Recognizing a charged and nonpolar site on a SixA phosphatase

Charged groups give up their surrounding water at a cost, while nonpolar groups gain from being covered. A binder for this SixA phosphatase family protein from Jannaschia must deal with both, since the site places arginines and histidines beside prolines, alanines and leucine. All structures and binding outcomes here are computed predictions, not laboratory measurements.

The target sequence is MKLIFLRHAHAKHGGVDFDRPLKRAGHDEAARLGQWLRAQDHVPTRILCSAARRTRETAAALDLPAAEIAYRDDLYGATATKIDTLATPAPGETLMIVAHNPGICEAAHAALRRPPDHLRFAAFPPCACLVVDAADGLPGRCLAFVVPGDF

The starting design, a 67-residue minibinder, is NSDDDSLSSAEYRERVRRIIKRLYARKEYDKNADSPEEEAKYVEKLRKKFGISERMAKVIKDYFEDI

The binder presents its second and fourth helices and its C-terminal tail to the site. Each candidate is made from the incumbent, the best design so far, and compared with it. Substitutions always refer to the binder, and target residues are marked as such.

The first candidate is R17Q/V59M/D66E. R17 forms a salt bridge with target E106, V59 lies against target R120, and the tail's D66 pairs with target R7, R20 and R54. Predicted affinity decreases sharply. Q17 loses its bridge, and E66 leaves the arginines for target K23. Keeping the negative charge does not preserve the pairing, perhaps because glutamate is too long.

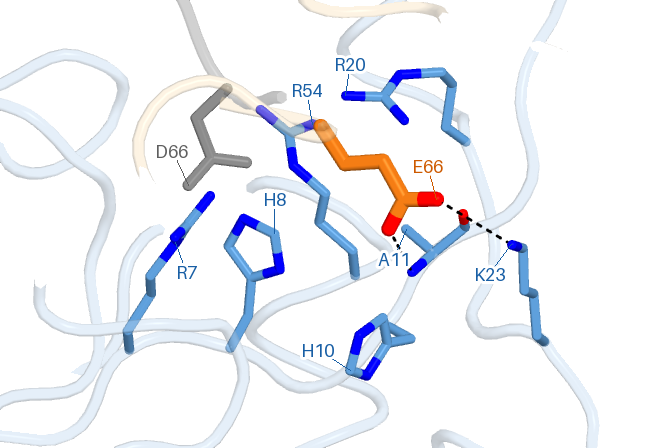
D66E near target R7, R20, K23 and R54, with the old side chain gray, the new one orange and target residues blue. Dashes in these pictures mark polar contacts in a single prediction; the text counts only contacts that most of the models share.

D34E/D66Y changes the same aspartate, along with a loop residue that grazes target H13. The candidate is predicted to bind much more weakly. E34 rests on that histidine, while Y66 lies against target A11, H13 and R20. The ring apparently cannot make up for the lost salt bridges.

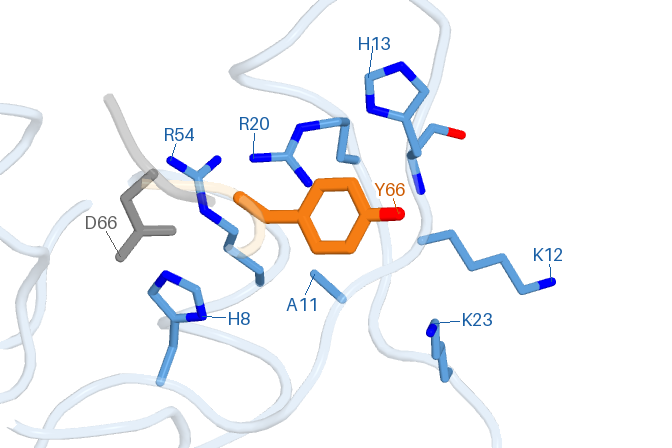
D66Y with target H8, A11, H13 and R20.

In R17K/I20L/V59S, the old residues touch target E106, A123 and R120, respectively. Predicted affinity decreases. L20 keeps its contact and S59 gains a hydrogen bond, but K17 finds no lasting partner. Positive charge alone seems insufficient here, possibly because lysine lacks arginine's broad, flat end.

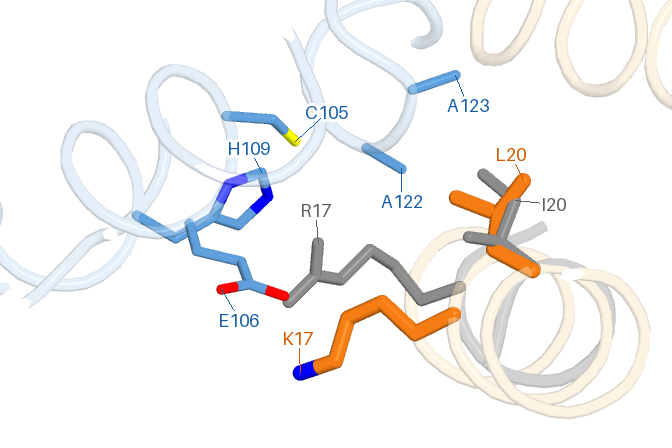
R17K and I20L with target E106, H109, A122 and A123.

V16F/Y63Q/E65V alters a valine against target A122, a tyrosine against target N101, P102, C105 and A123, and a glutamate against target H13. The combination is predicted to be severely damaging, and the binder cannot be placed reliably. Crowding at position 16 and loss of the tyrosine ring are both plausible causes.

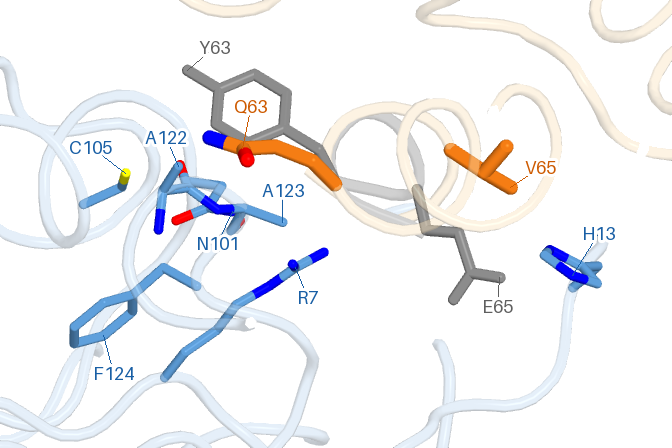
Y63Q and E65V with target R7, H13, N101, C105 and A123.

S2D/D66N changes a serine outside the interface and neutralizes the aspartate among the target arginines. Binding is predicted to weaken. N66 makes no salt bridges and lies against target H10 and A11, suggesting that aspartate needs its charge to hold its place.

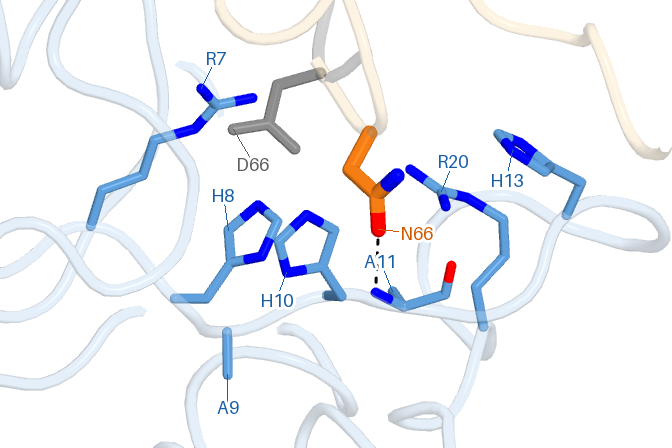
D66N with target R7, H8, H10, A11 and R20.

Y12F/D66G removes the hydroxyl from a ring touching target L119 and deletes the arginine-bound side chain at position 66. This candidate is predicted to bind more tightly and becomes the incumbent. F12 keeps the leucine contact, G66 hydrogen bonds through its backbone to target R20, and the backbone of E65 gains target R7. Glycine may let the tail settle without burying a charge, although F12 could also account for the gain.

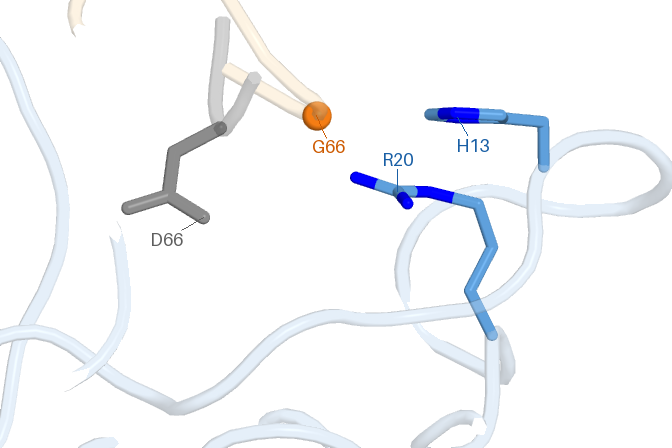
D66G with target H13 and R20, the earlier binder overlaid on the new pose.

Y24M/F64L replaces two aromatic residues, one resting on target P102 and the other only brushing target R7. Predicted affinity falls steeply. M24 now scarcely reaches the proline, and L64 remains marginal. Aromatic rings stack well on proline, which may explain part of the loss, and either ring might also support the binder's fold.

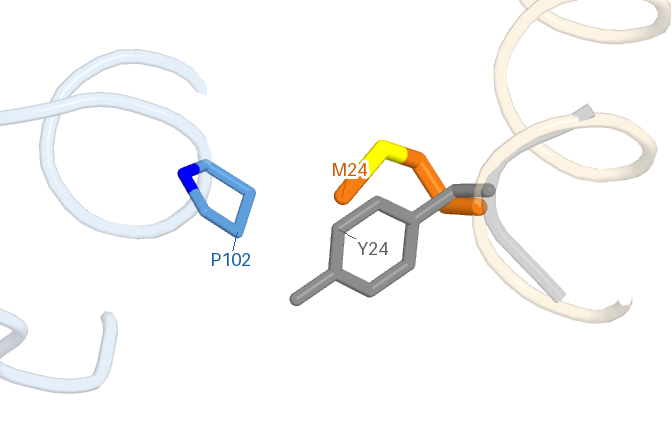
Y24M beside target P102.

Next comes E65R/G66A. In the incumbent, E65 pairs with target K23 and G66 bonds to target R20 through its backbone. The pair is predicted to be damaging. R65 hydrogen bonds to target H10 but brings a like charge close to K23, and A66 meets target A11. Repulsion or reduced backbone freedom may outweigh the new contacts.

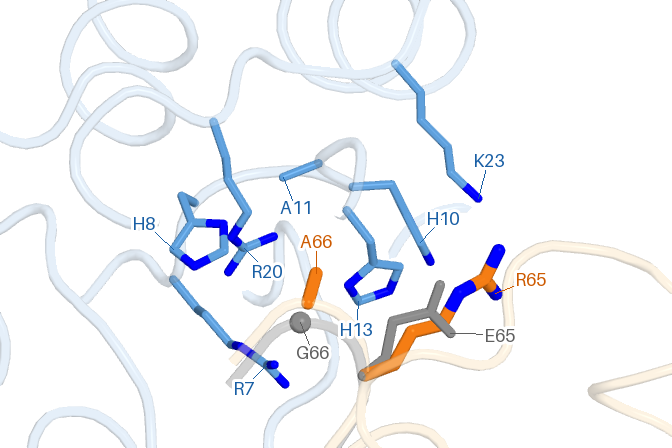
E65R and G66A with target H10, A11, R20 and K23.

K21F/I67M changes a lysine with no persistent target contact and the terminal isoleucine, which touches target N101 and P102. Predicted affinity increases, and both substitutions are carried forward. F21 lies against target E106, which also gains a hydrogen bond from the binder's Y63. The M67 backbone bonds to target R54 and H100. Added cover from the ring and a better-seated tail could each contribute.

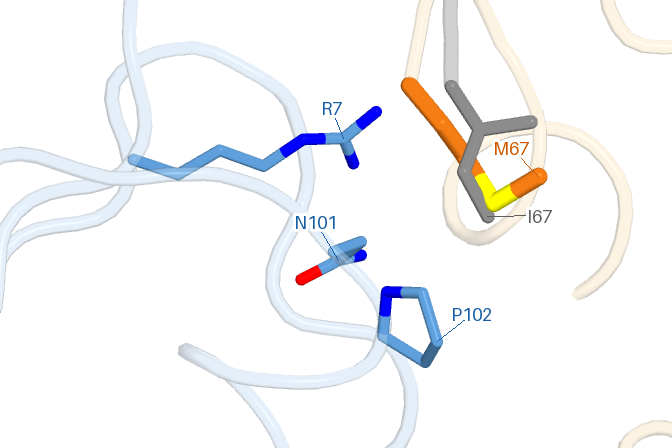
I67M with target R7, N101 and P102.

S6D/G66N/M67P alters a noncontacting serine and two tail residues whose backbones bond to target H8, R20, R54 and H100. The candidate is predicted to bind more weakly. The tail remains well hydrogen bonded, but the binder's R17 loses its bond to target H109 and F21 leaves target E106. A stiffer tail may pull the second helix out of position.

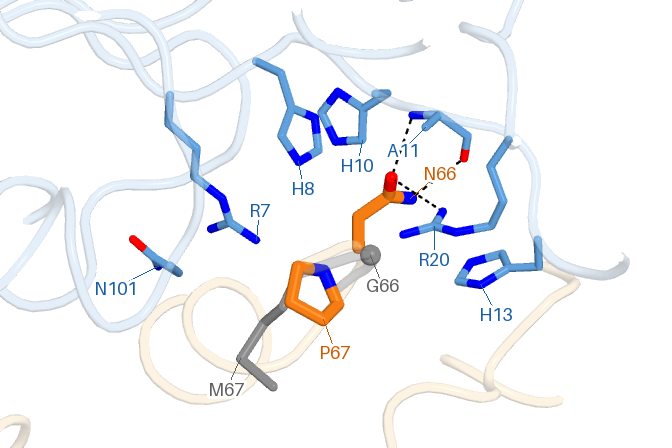
G66N and M67P with target R7, H8, A11, R20 and N101.

D62S/Y63N removes an aspartate paired with target R120 and the ring lying on target P102, C105 and A123. Predicted affinity decreases. S62 keeps a hydrogen bond to the arginine, and N63 bonds to the backbone of A123 but no longer covers P102 or C105. These small polar groups seem poor replacements for a salt bridge and a buried ring.

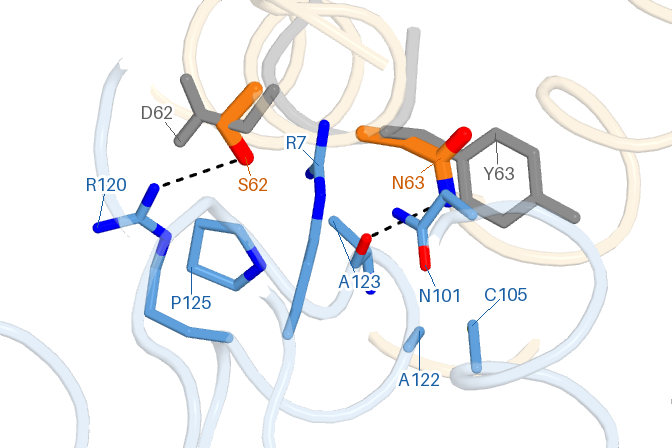
D62S and Y63N with target N101, C105, R120, A123 and P125.

In N32F/D34Q/M67K, N32 skims target H13, D34 pairs with target K23, and M67 touches target N101. Weaker binding is predicted. F32 finds no partner, Q34 loses the salt bridge, and K67 gives up target N101 and R54. Both charge changes probably suit this basic region badly.

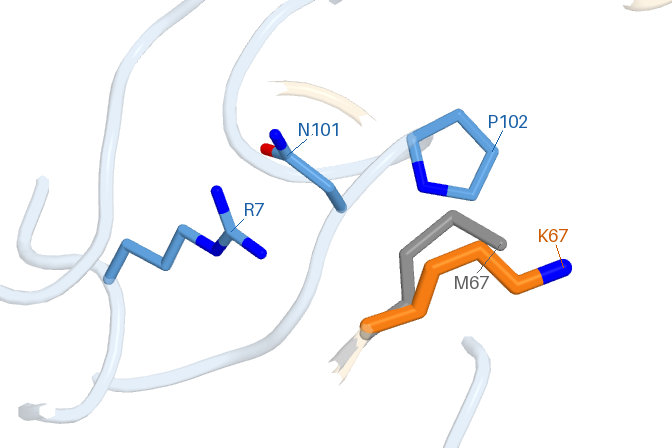
M67K with target R7, N101 and P102.

R17F/D62L/E65K replaces the residues paired with target E106 and R120, plus a glutamate whose backbone bonds to target R7. Predicted affinity drops greatly, and no dependable bound arrangement emerges. Removing two salt bridges at once is a likely cause, though the individual effects cannot be separated.

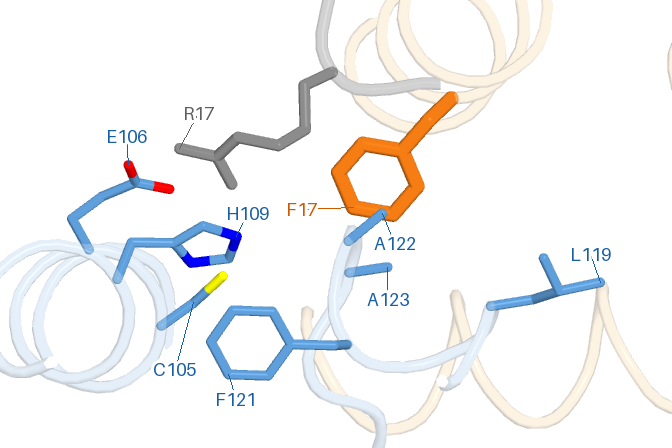
R17F overlaid on the incumbent's pose, with target E106, H109 and A122.

F21D/M67P changes the ring against target E106 and the methionine against target N101. The result is predicted to be strongly damaging. D21 makes no stable contact, the binder's Y63 loses its bond to E106, and P67 trades bonds with target R54 and H100 for others with H8 and N101. An acid near E106 may be repelled, and proline may again constrain the tail.

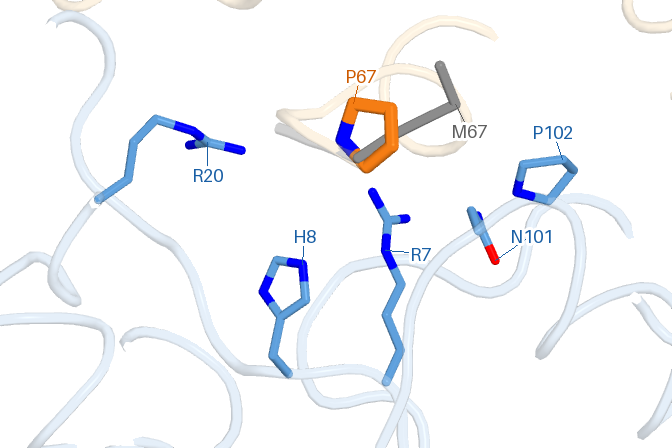
M67P with target R7, H8, N101 and P102.

A33I/S35T/E65N involves an alanine just reaching target H13, a serine without a partner, and the glutamate bonded through its backbone to target R7. The set is predicted to be advantageous and becomes the incumbent. The I33 backbone hydrogen bonds to H13, T35 stays uninvolved, and N65 keeps the R7 bond. The branched residues may steady their loop, but the contacts explain little of the gain.

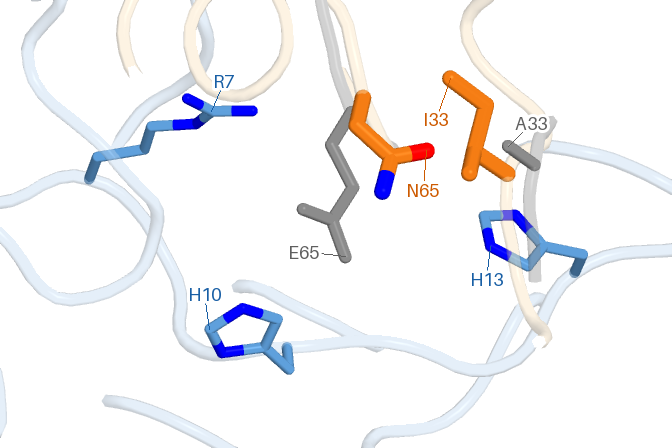
A33I and E65N with target R7, H10 and H13.

R13K/G66V changes an arginine that bonds to the backbone of target P116 and lies across L119 and A122, together with the glycine bonded to target H8 and R20. The candidate is predicted to bind far more weakly, and its placement is uncertain. Lysine offers fewer hydrogen bonds, and branched valine may not adopt glycine's backbone shape.

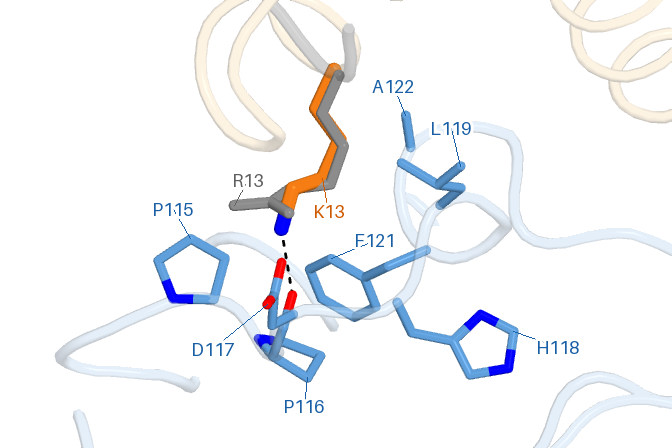
R13K with target P116, D117, L119 and A122.

R17M/F21S replaces both second-helix residues that meet target E106, of which R17 also bonds to target H109 and A122. Predicted affinity decreases. M17 retains only contact with H109, and S21 has no partner. The binder's Y63 also loses E106, suggesting that the three side chains work together around this glutamate.

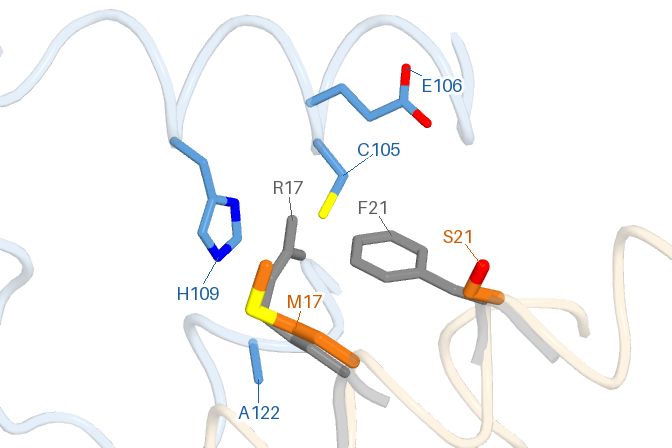
R17M and F21S with target E106, H109 and A122.

Y24F/D62S/M67E alters residues touching target P102, R120 and N101, respectively. Predicted binding is much weaker. F24 only grazes the proline, S62 trades a salt bridge for a hydrogen bond, and E67 disengages. A nearby positive cluster evidently does not guarantee an acid a partner, and the tyrosine hydroxyl may help position its ring.

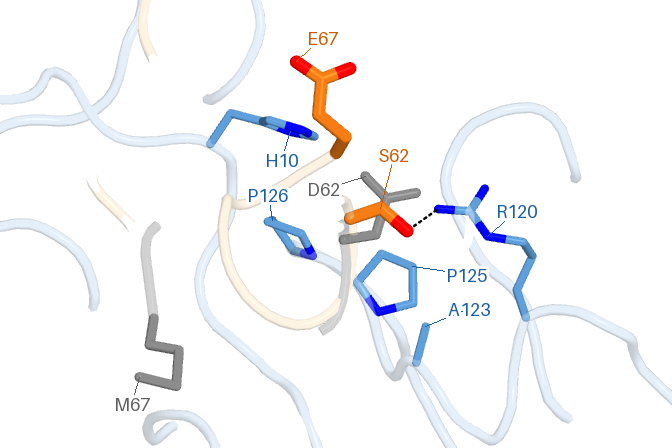
D62S and M67E with target H10, R120 and P125, the earlier binder overlaid on the new pose.

F12Y/R13Y/M67S changes two residues against target L119 and the methionine whose backbone bonds to target H8, R54 and H100. A large decrease in affinity is predicted. Y12 and S67 have no lasting contacts, and Y13 shifts to target P115. Since Y12 reaches L119 in the starting design, the other two substitutions are the likelier causes.

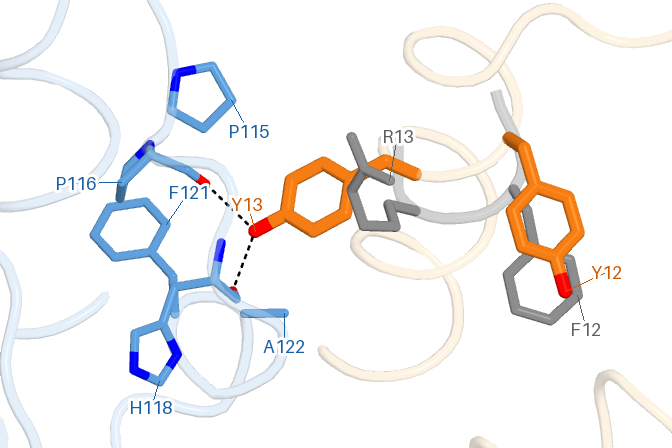
F12Y and R13Y with target P115, P116 and A122, the earlier binder overlaid on the new pose.

The best design overall carries Y12F/K21F/A33I/S35T/E65N/D66G/I67M. It is predicted to bind far more tightly than the starting design, with a confidently modelled interface.

Its sequence is NSDDDSLSSAEFRERVRRIIFRLYARKEYDKNIDTPEEEAKYVEKLRKKFGISERMAKVIKDYFNGM

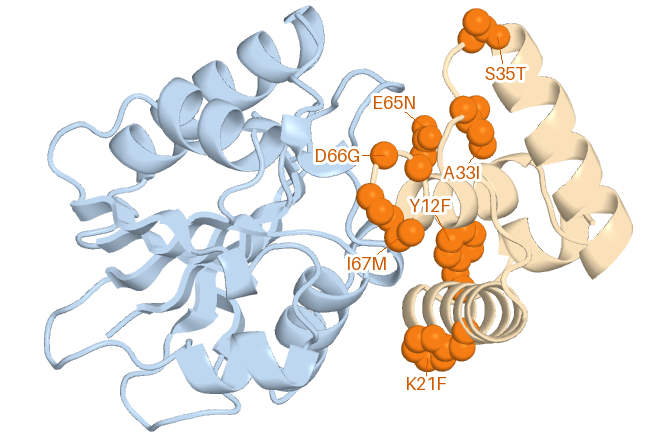
The final complex, with the target pale blue, the binder pale orange and the substituted side chains as orange spheres.

Because the substitutions come in groups, preferences at single positions remain inferences. On the binder's second helix, the predictions favor arginine at 13 for the backbone of target P116 and at 17 for target E106 and H109. They favor rings at 12, 21 and 24, against target L119, E106 and P102, while V16 and I20 cover target A122 and A123. Y63 spans the nonpolar patch around target C105, and aspartates at 34 and 62 meet target K23 and R120.

At the target's cluster of R7, H8, R20, R54 and H100, the predictions favor backbone hydrogen bonds from a tail of neutral N65, flexible G66 and unbranched, nonpolar M67. They argue against lysine in place of the helix arginines, small polar groups in place of the rings, positive charge at 65, replacement of the glycine at 66, and proline or a charged side chain at 67.